A nanobody against a knottin scorpion toxin-like protein

The surface covered by this nanobody runs from a helix near the N-terminus of its target, across a small set of strands and the side of a second helix, to the proline-containing C-terminus. The target is a knottin scorpion toxin-like domain-containing protein from Caryophyllales. All structures and binding outcomes described here are computer predictions, not measurements.

Target sequence: MKHQVKPFAAIFIMLLLTLASEARMCKRPSQKFRGLCTRDTNCVSVCATEGYANGDCHGLRRRCICSKPCP

Starting nanobody: EVQLVESGGGLVQAGGSLGLSCSASGLTVSNYYMGWYRQAPGKQREFVARIAPDGSTVYADTVKGRFTISRDNAKNTVYLQMNSLKPEDTAVYYCSSWTKSGTAYWGQGTLVTVSS

This is the structural model for those sequences.
């Protein structure tokens, strides 16, 4: 008798809950890295201790740049 | 349209283990950096682990030796195996994907509660 169902609204809400949120990357020079950055793997290790997922040696100054998805 | 769907969260006793999954669509996980972050109440979201396109992994010091990130390219899914869990591991765990060029995505999160 009663067929009051809102399936499209429930399905739409469920789909919205599963969509990824787009974000930008946050970058800064490492605060802990010392010396010239010659290998990315060294930079990555130091950046991880600063809460960053990636690290790359960058530029002529050979600086370690940490990066992560912005929250 | 990108989807990152975390699953596997729940309540677990200290010392226990729990496996998280992140199922992706709208991107190919082997082409992206894929990672896990967590956010405890009242704290900033913190890095846990990531896997690079080449398969190399990086872990936060607080989880090294206890957590393992892995990837199944055929299922387009990333995993986080959590062993020797502590109450301090209690948080919402987020899957994330990104490229070095600047595009990034966040999933909705899955709650992990570790009771003493």
């Amino acid at each position: 008798m009663k067929h009051q169902v809102k399936p499209f609204a429930a399905i739409f809400i469920m789909l919205l809950l599963t969509l990824a949120s787009e974000a930008r990357m946050c970058k800064r020079p490492s605060q802990k890295f010392r010396g010239l950055c010659t290998r990315d793997t060294n930079c990555v290790s130091v950046c991880a201790t600063e809460g960053y997922a990636n690290g790359d040696c960058h530029g002529l100054r050979r600086r370690c740049i940490c990066s992560k998805p912005c929250p | 349209e990108v989807q990152l769907v975390e699953s596997g969260g729940g309540l677990v006793q200290a010392g226990g283990s729990l496996g998280l999954s992140c199922s992706a669509s709208g991107l190919t996980v082997s082409n992206y950096y894929m990672g896990w972050y967590r956010q405890a109440p009242g704290k900033q979201r913190e890095f846990v682990a990531r896997i690079a396109p080449d398969g190399s992994t990086v872990y936060a010091d607080t989880v090294k030796g206890r957590f393992t990130i892995s990837r199944d390219n055929a299922k387009n899914t990333v995993y986080l195996q959590m062993n020797s869990l502590k109450p301090e591991d209690t948080a919402v765990y987020y899957c994330s994907s990104w490229t070095k060029s600047g595009t990034a995505y966040w999933g909705q999160g899955t709650l992990v509660t570790v009771s003493s």

Residues are numbered sequentially along each chain, not by an antibody scheme. All mutations are in the binder, and each mutant is built from and compared with the best design so far.

The first mutant, Y105->S, replaces a CDR3 tyrosine that lies against target A20 and E22. It is predicted to weaken binding. Serine makes no lasting contact, and binder V2 and Q3 lose their hydrogen bonds to target A20 and T18. The ring probably both covers the target and helps position the binder's N-terminus.

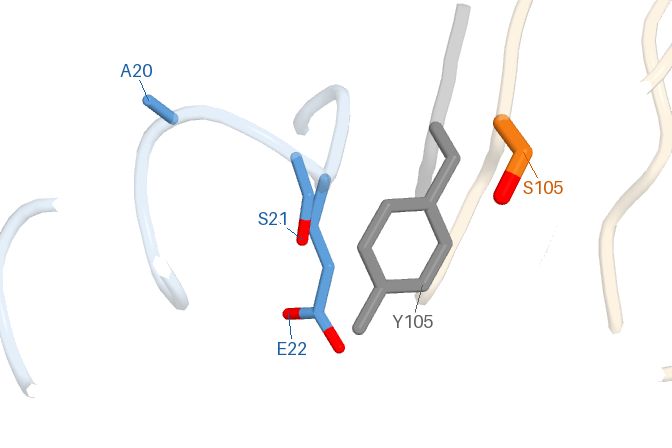
Y105->S beside target A20, S21 and E22, with the old side chain gray, the new one orange and target residues blue. The close-ups each come from a single predicted structure, whose polar contacts are dashed; some don't hold up in repeat predictions, and the text doesn't count them.

In W98->L, the residue replaced is a CDR3 tryptophan spanning target M25, A53, N54 and P69. The modelled interaction gets much weaker. No reliable bound arrangement emerges, so it is only an inference that the shorter, branched leucine cannot reach across this largely nonpolar patch.

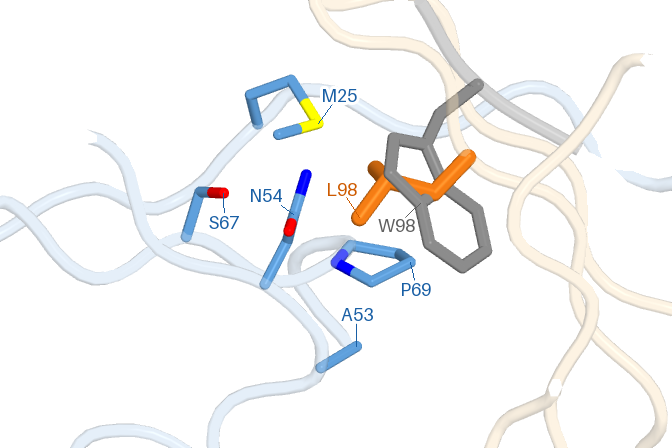
W98->L with target M25, A53, N54 and P69.

The next mutant combines W98->M, at the same tryptophan, with S101->T, at a CDR3 serine that has no stable target contact. The pair is predicted to strengthen binding, and both mutations are carried forward. Methionine keeps the tryptophan's partners and adds target K68, while threonine only grazes target K27. A flexible, unbranched chain may follow this surface better than tryptophan or leucine, but this mutant cannot divide the credit between its mutations.

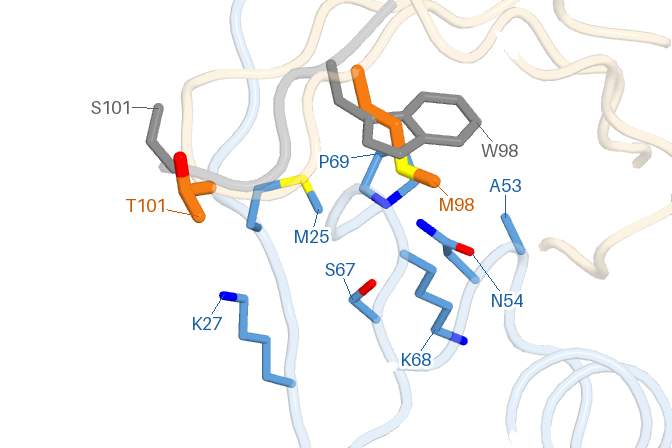
W98->M and S101->T with target M25, K27, A53, N54, K68 and P69.

T99->L alters a CDR3 threonine in marginal contact with target M25. The result is a better predicted binder, which becomes the best design so far. Leucine is just as peripheral, but neighboring binder K100 gains a backbone hydrogen bond to target K27, suggesting an effect on the shape of the loop.

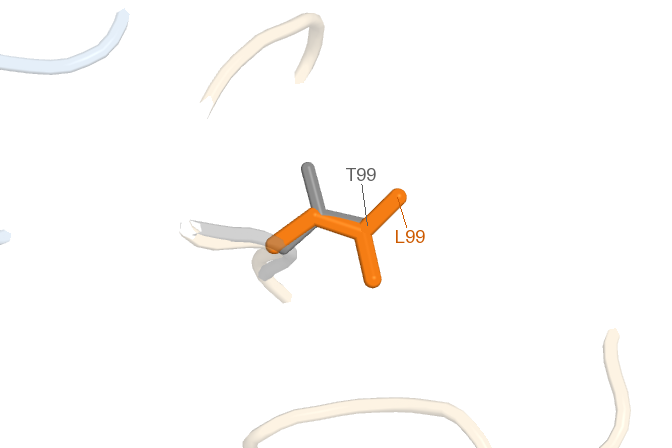
T99->L, with no target residue close enough to be drawn.

R50->Y replaces a CDR2 arginine that rests on target A53 and hydrogen-bonds to its backbone and to target N54. This is expected to hurt badly. The mutant cannot be placed on the target with any certainty. A rigid ring with a single hydroxyl probably cannot reproduce arginine's reach and spread of hydrogen-bond donors.

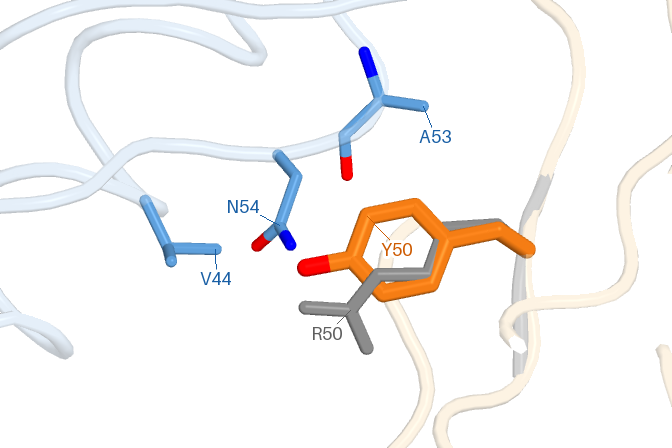
R50->Y laid onto the earlier design's pose, with target V44, A53 and N54.

At the base of CDR3, S96->F changes a serine that only brushes target P69. The modelled interaction gets stronger, and the mutation is kept. The ring sits against target A53 and P69, plausibly filling a nonpolar space that serine leaves open. Nearby contacts shift as well. Binder Y37 trades target P69 for K68 and gains hydrogen bonds to the backbone of target G51 and A53, while binder F47 and M98 lose contact with target Y52 and A53, respectively.

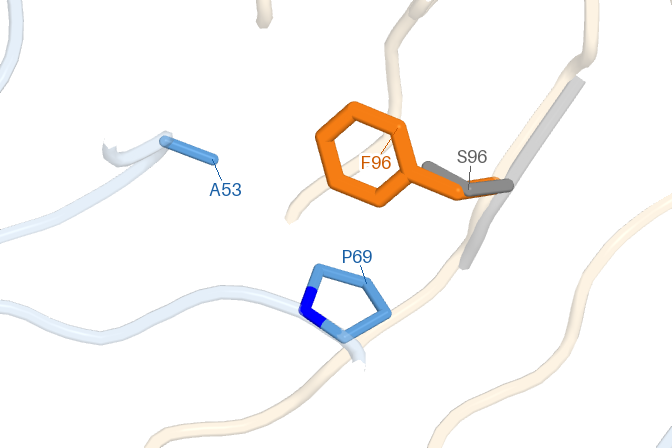
S96->F with target A53 and P69.

A104->L enlarges a CDR3 alanine that touches target A23 and P69 and shares a main-chain hydrogen bond with the former. It is predicted to be very harmful, and no dependable complex is obtained. Where the two backbones run so close, there is probably little room for more than a methyl group.

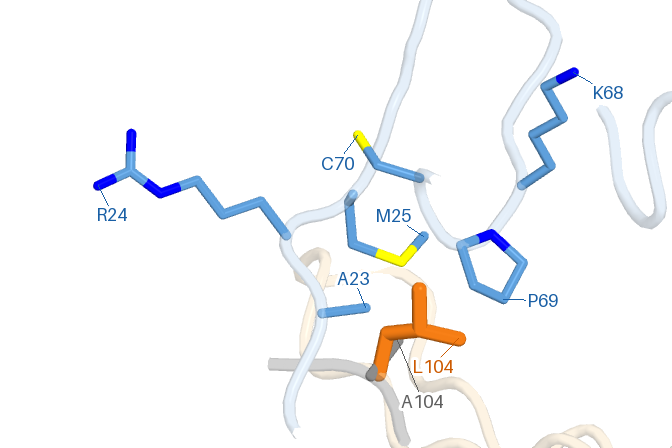
A104->L laid onto the earlier design's pose, with target A23, R24, M25 and P69.

T101->V swaps a hydroxyl for a methyl on the threonine that grazes target K27. Predicted binding is about the same, and threonine stays. Valine makes equally slight contact, so the hydroxyl appears to contribute little at this edge of the interface.

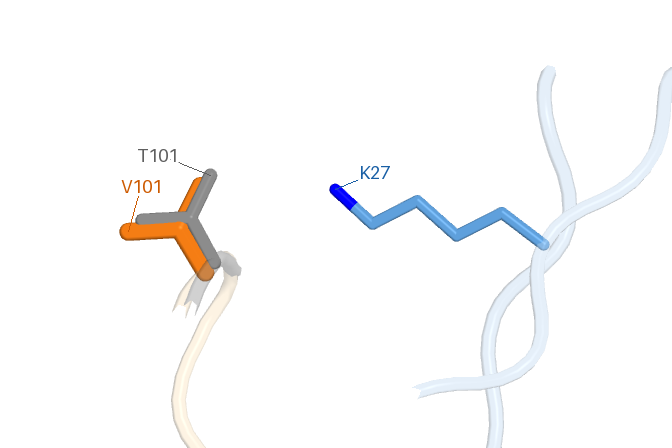
T101->V beside target K27.

Y105->K puts a positive charge in place of the ring lying on target A20 and E22. This mutant is a poorer predicted binder. Lysine forms a salt bridge with target E22 but leaves A20. Binder V2 also loses its backbone hydrogen bond to target A20, and binder Q3 loses its hold on target T18. As with serine, removing the ring seems to loosen the binder's N-terminus, a cost that the new charge pair does not repay.

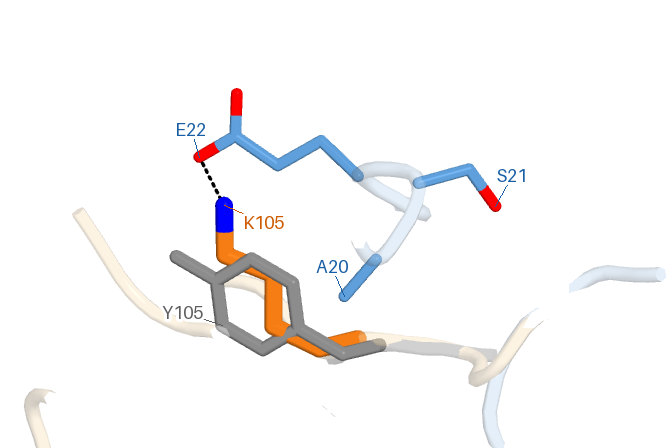
Y105->K with target A20, S21 and E22.

F96->Y adds a hydroxyl to the ring seated against target A53 and P69. It is predicted to weaken binding greatly. Tyrosine keeps both partners, but binder R50 no longer rests on target A53 or bonds to its backbone. The hydroxyl may be hard to accommodate in a snug nonpolar site, disturbing the arginine in turn.

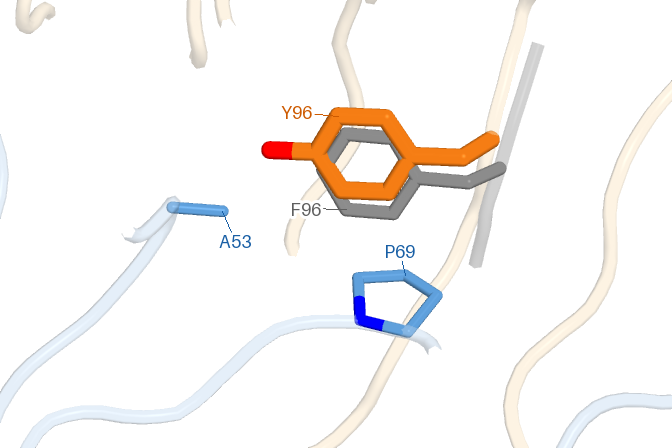
F96->Y with target A53 and P69.

With A104->R, a long, charged side chain replaces the alanine next to target A23 and P69. The modelled interaction gets far weaker, with no well-defined binding position. Since arginine and leucine differ in chemistry but fare alike, bulk is the likeliest shared cause.

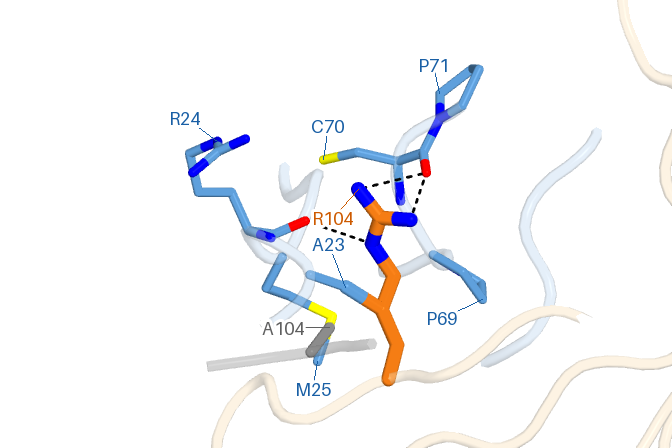
A104->R with target A23, R24, M25, P69, C70 and P71.

M98->W restores the starting residue where methionine now contacts target M25, S67, K68 and P69. The reversion is expected to hurt considerably. Tryptophan reaches only target M25 and A53, and binder Y37 loses its hydrogen bonds to the target backbone as it shifts from target K68 to A53 and P69. This single change shows that methionine itself is favored in the present design, perhaps because tryptophan competes for space with binder F96.

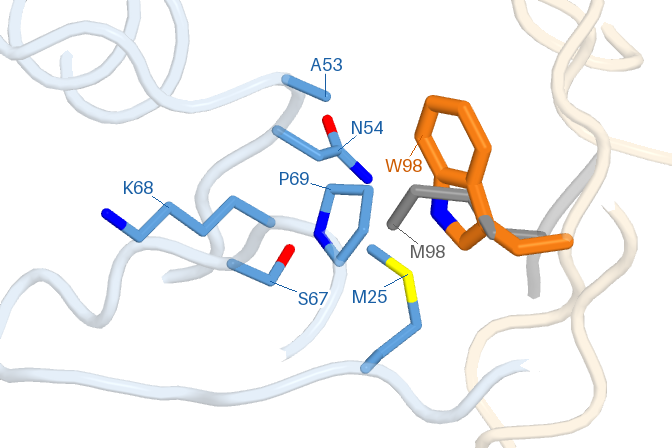
M98->W with target M25, A53, S67, K68 and P69.

R50->Y now recurs in the design carrying F96, where the arginine still hydrogen-bonds to target A53 and N54. It gives a far poorer predicted binder, again without a trustworthy placement. The added packing at binder position 96 apparently does not make the arginine dispensable.

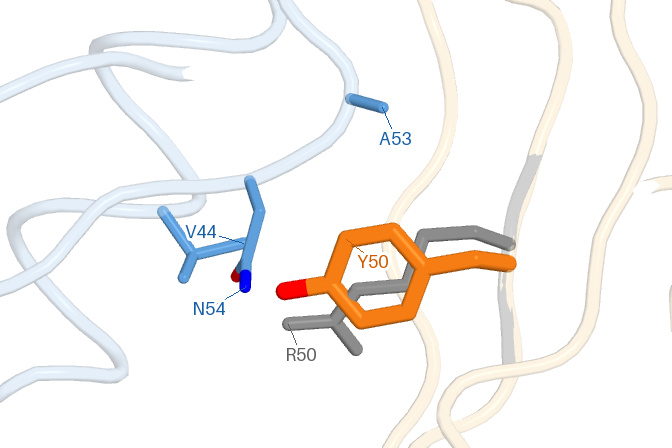
R50->Y with target V44, A53 and N54.

M98->T shortens the side chain that stretches from target M25 to S67, K68 and P69. The change is predicted to be strongly harmful. Threonine retains only target M25. Binder R50 stops packing against target A53, and binder K100 and Q108 lose hydrogen bonds to target K27 and L19. Like leucine, threonine probably lacks the reach for this site.

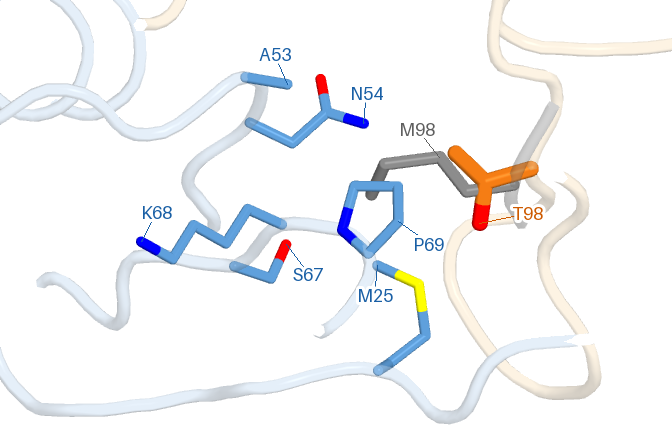
M98->T with target M25, S67, K68 and P69.

In CDR2, Y59->V replaces a tyrosine that just skims target A48. It is predicted to be harmless but brings no gain, and is not kept. Valine has no persistent target contact, consistent with a position outside the core of the interface.

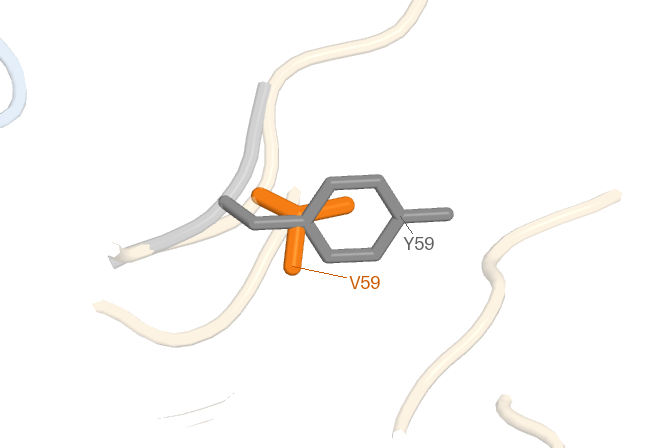
Y59->V, with no target residue near enough to be shown.

R50->Q substitutes a neutral amide for the arginine bonded to target A53 and N54. The modelled interaction weakens sharply, and the binder's position becomes uncertain. Glutamine and tyrosine can both donate hydrogen bonds, so the site seems to need something more particular: arginine's length, geometry or charge.

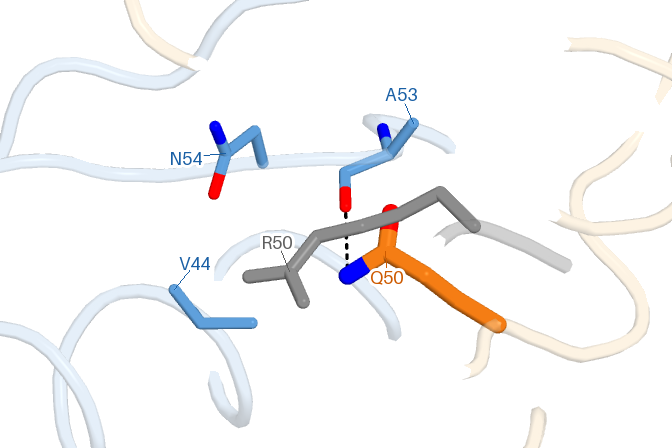
R50->Q with target V44, A53 and N54.

F96->L exchanges the ring on target A53 and P69 for a smaller aliphatic group. This is predicted to weaken binding substantially. Leucine touches only target P69. Binder Y37 and M98 move onto target A53 and give up target K68 and S67, respectively, while binder R50 loses its packing on A53. A new main-chain hydrogen bond between binder G102 and target M25 does not compensate. Hydrophobicity alone seems insufficient without the size and flat shape of the ring.

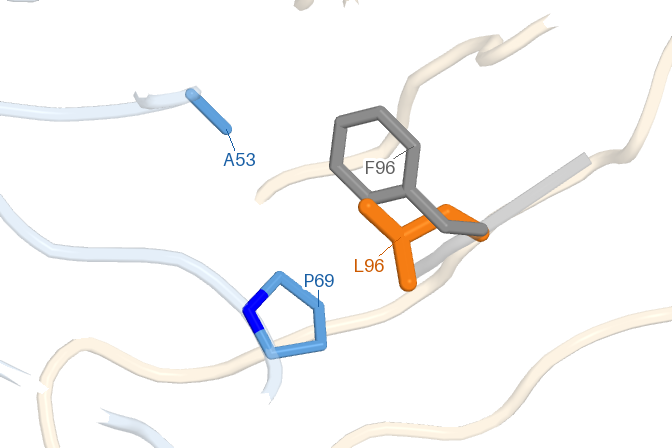
F96->L with target A53 and P69.

Y59->D and F96->L together alter the tyrosine at the fringe of target A48 and the phenylalanine on target A53 and P69. The combination is a much poorer predicted binder. Aspartate scarcely meets target A48, and leucine again reaches only P69. Binder K100 gains a salt bridge with target D40, but binder Y37 loses its hydrogen bond to target G51, and binder R50 its packing on target A53. F96->L alone could account for the decline, leaving the effect of the aspartate unresolved.

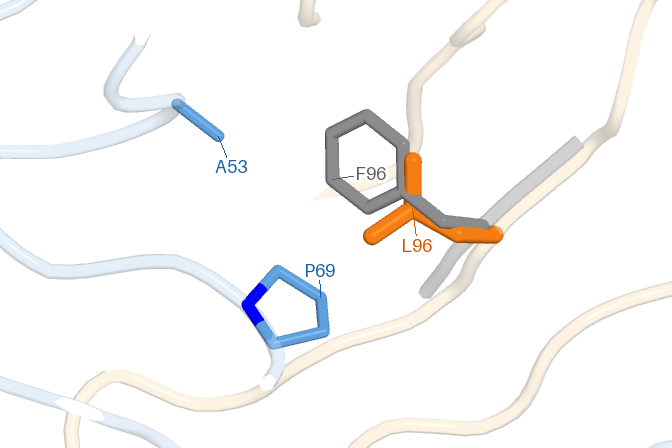
F96->L in the double mutant, with target A53 and P69.

The best design overall carries S96->F, W98->M, T99->L and S101->T. It is a far better predicted binder than the starting nanobody, and its interface is modelled with confidence.

Final nanobody: EVQLVESGGGLVQAGGSLGLSCSASGLTVSNYYMGWYRQAPGKQREFVARIAPDGSTVYADTVKGRFTISRDNAKNTVYLQMNSLKPEDTAVYYCFSMLKTGTAYWGQGTLVTVSS

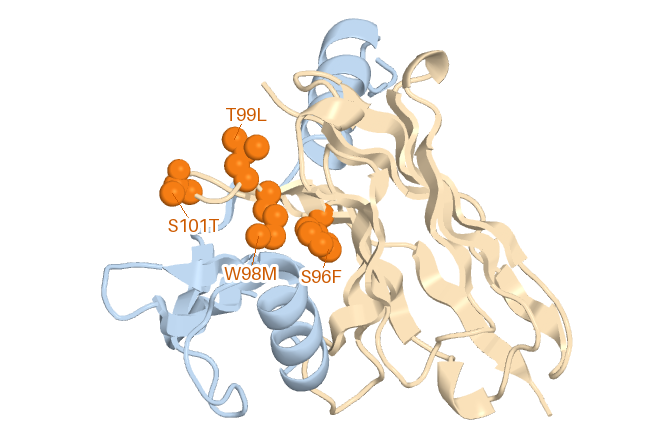
The final complex, with the target pale blue, the binder pale orange and side chains that differ from the start as orange spheres.

Against this target, the predictions favor a binder that closely fits the nonpolar surface around target M25, A53 and P69. Binder position 96 does best with phenylalanine, ahead of smaller residues and of tyrosine. Position 98 prefers long, flexible methionine to branched side chains or tryptophan. Beside this core, binder R50 supplies hydrogen bonds to target A53 and N54, and neither tyrosine nor glutamine substitutes for it.

Along target A20 to A23, the predictions favor a small residue at binder position 104, where the backbones pair, and tyrosine at 105. Leucine at binder position 99 is expected to help, probably indirectly, while positions 59 and 101 tolerate valine. Binder Y37, W106 and the N-terminus also contact the target, as does K100 through a salt bridge to target D56, although no mutant tests them. The changes to avoid, on these predictions, are added bulk at 104, loss of the arginine at 50 or the ring at 105, and any of the tested departures from phenylalanine at 96 and methionine at 98.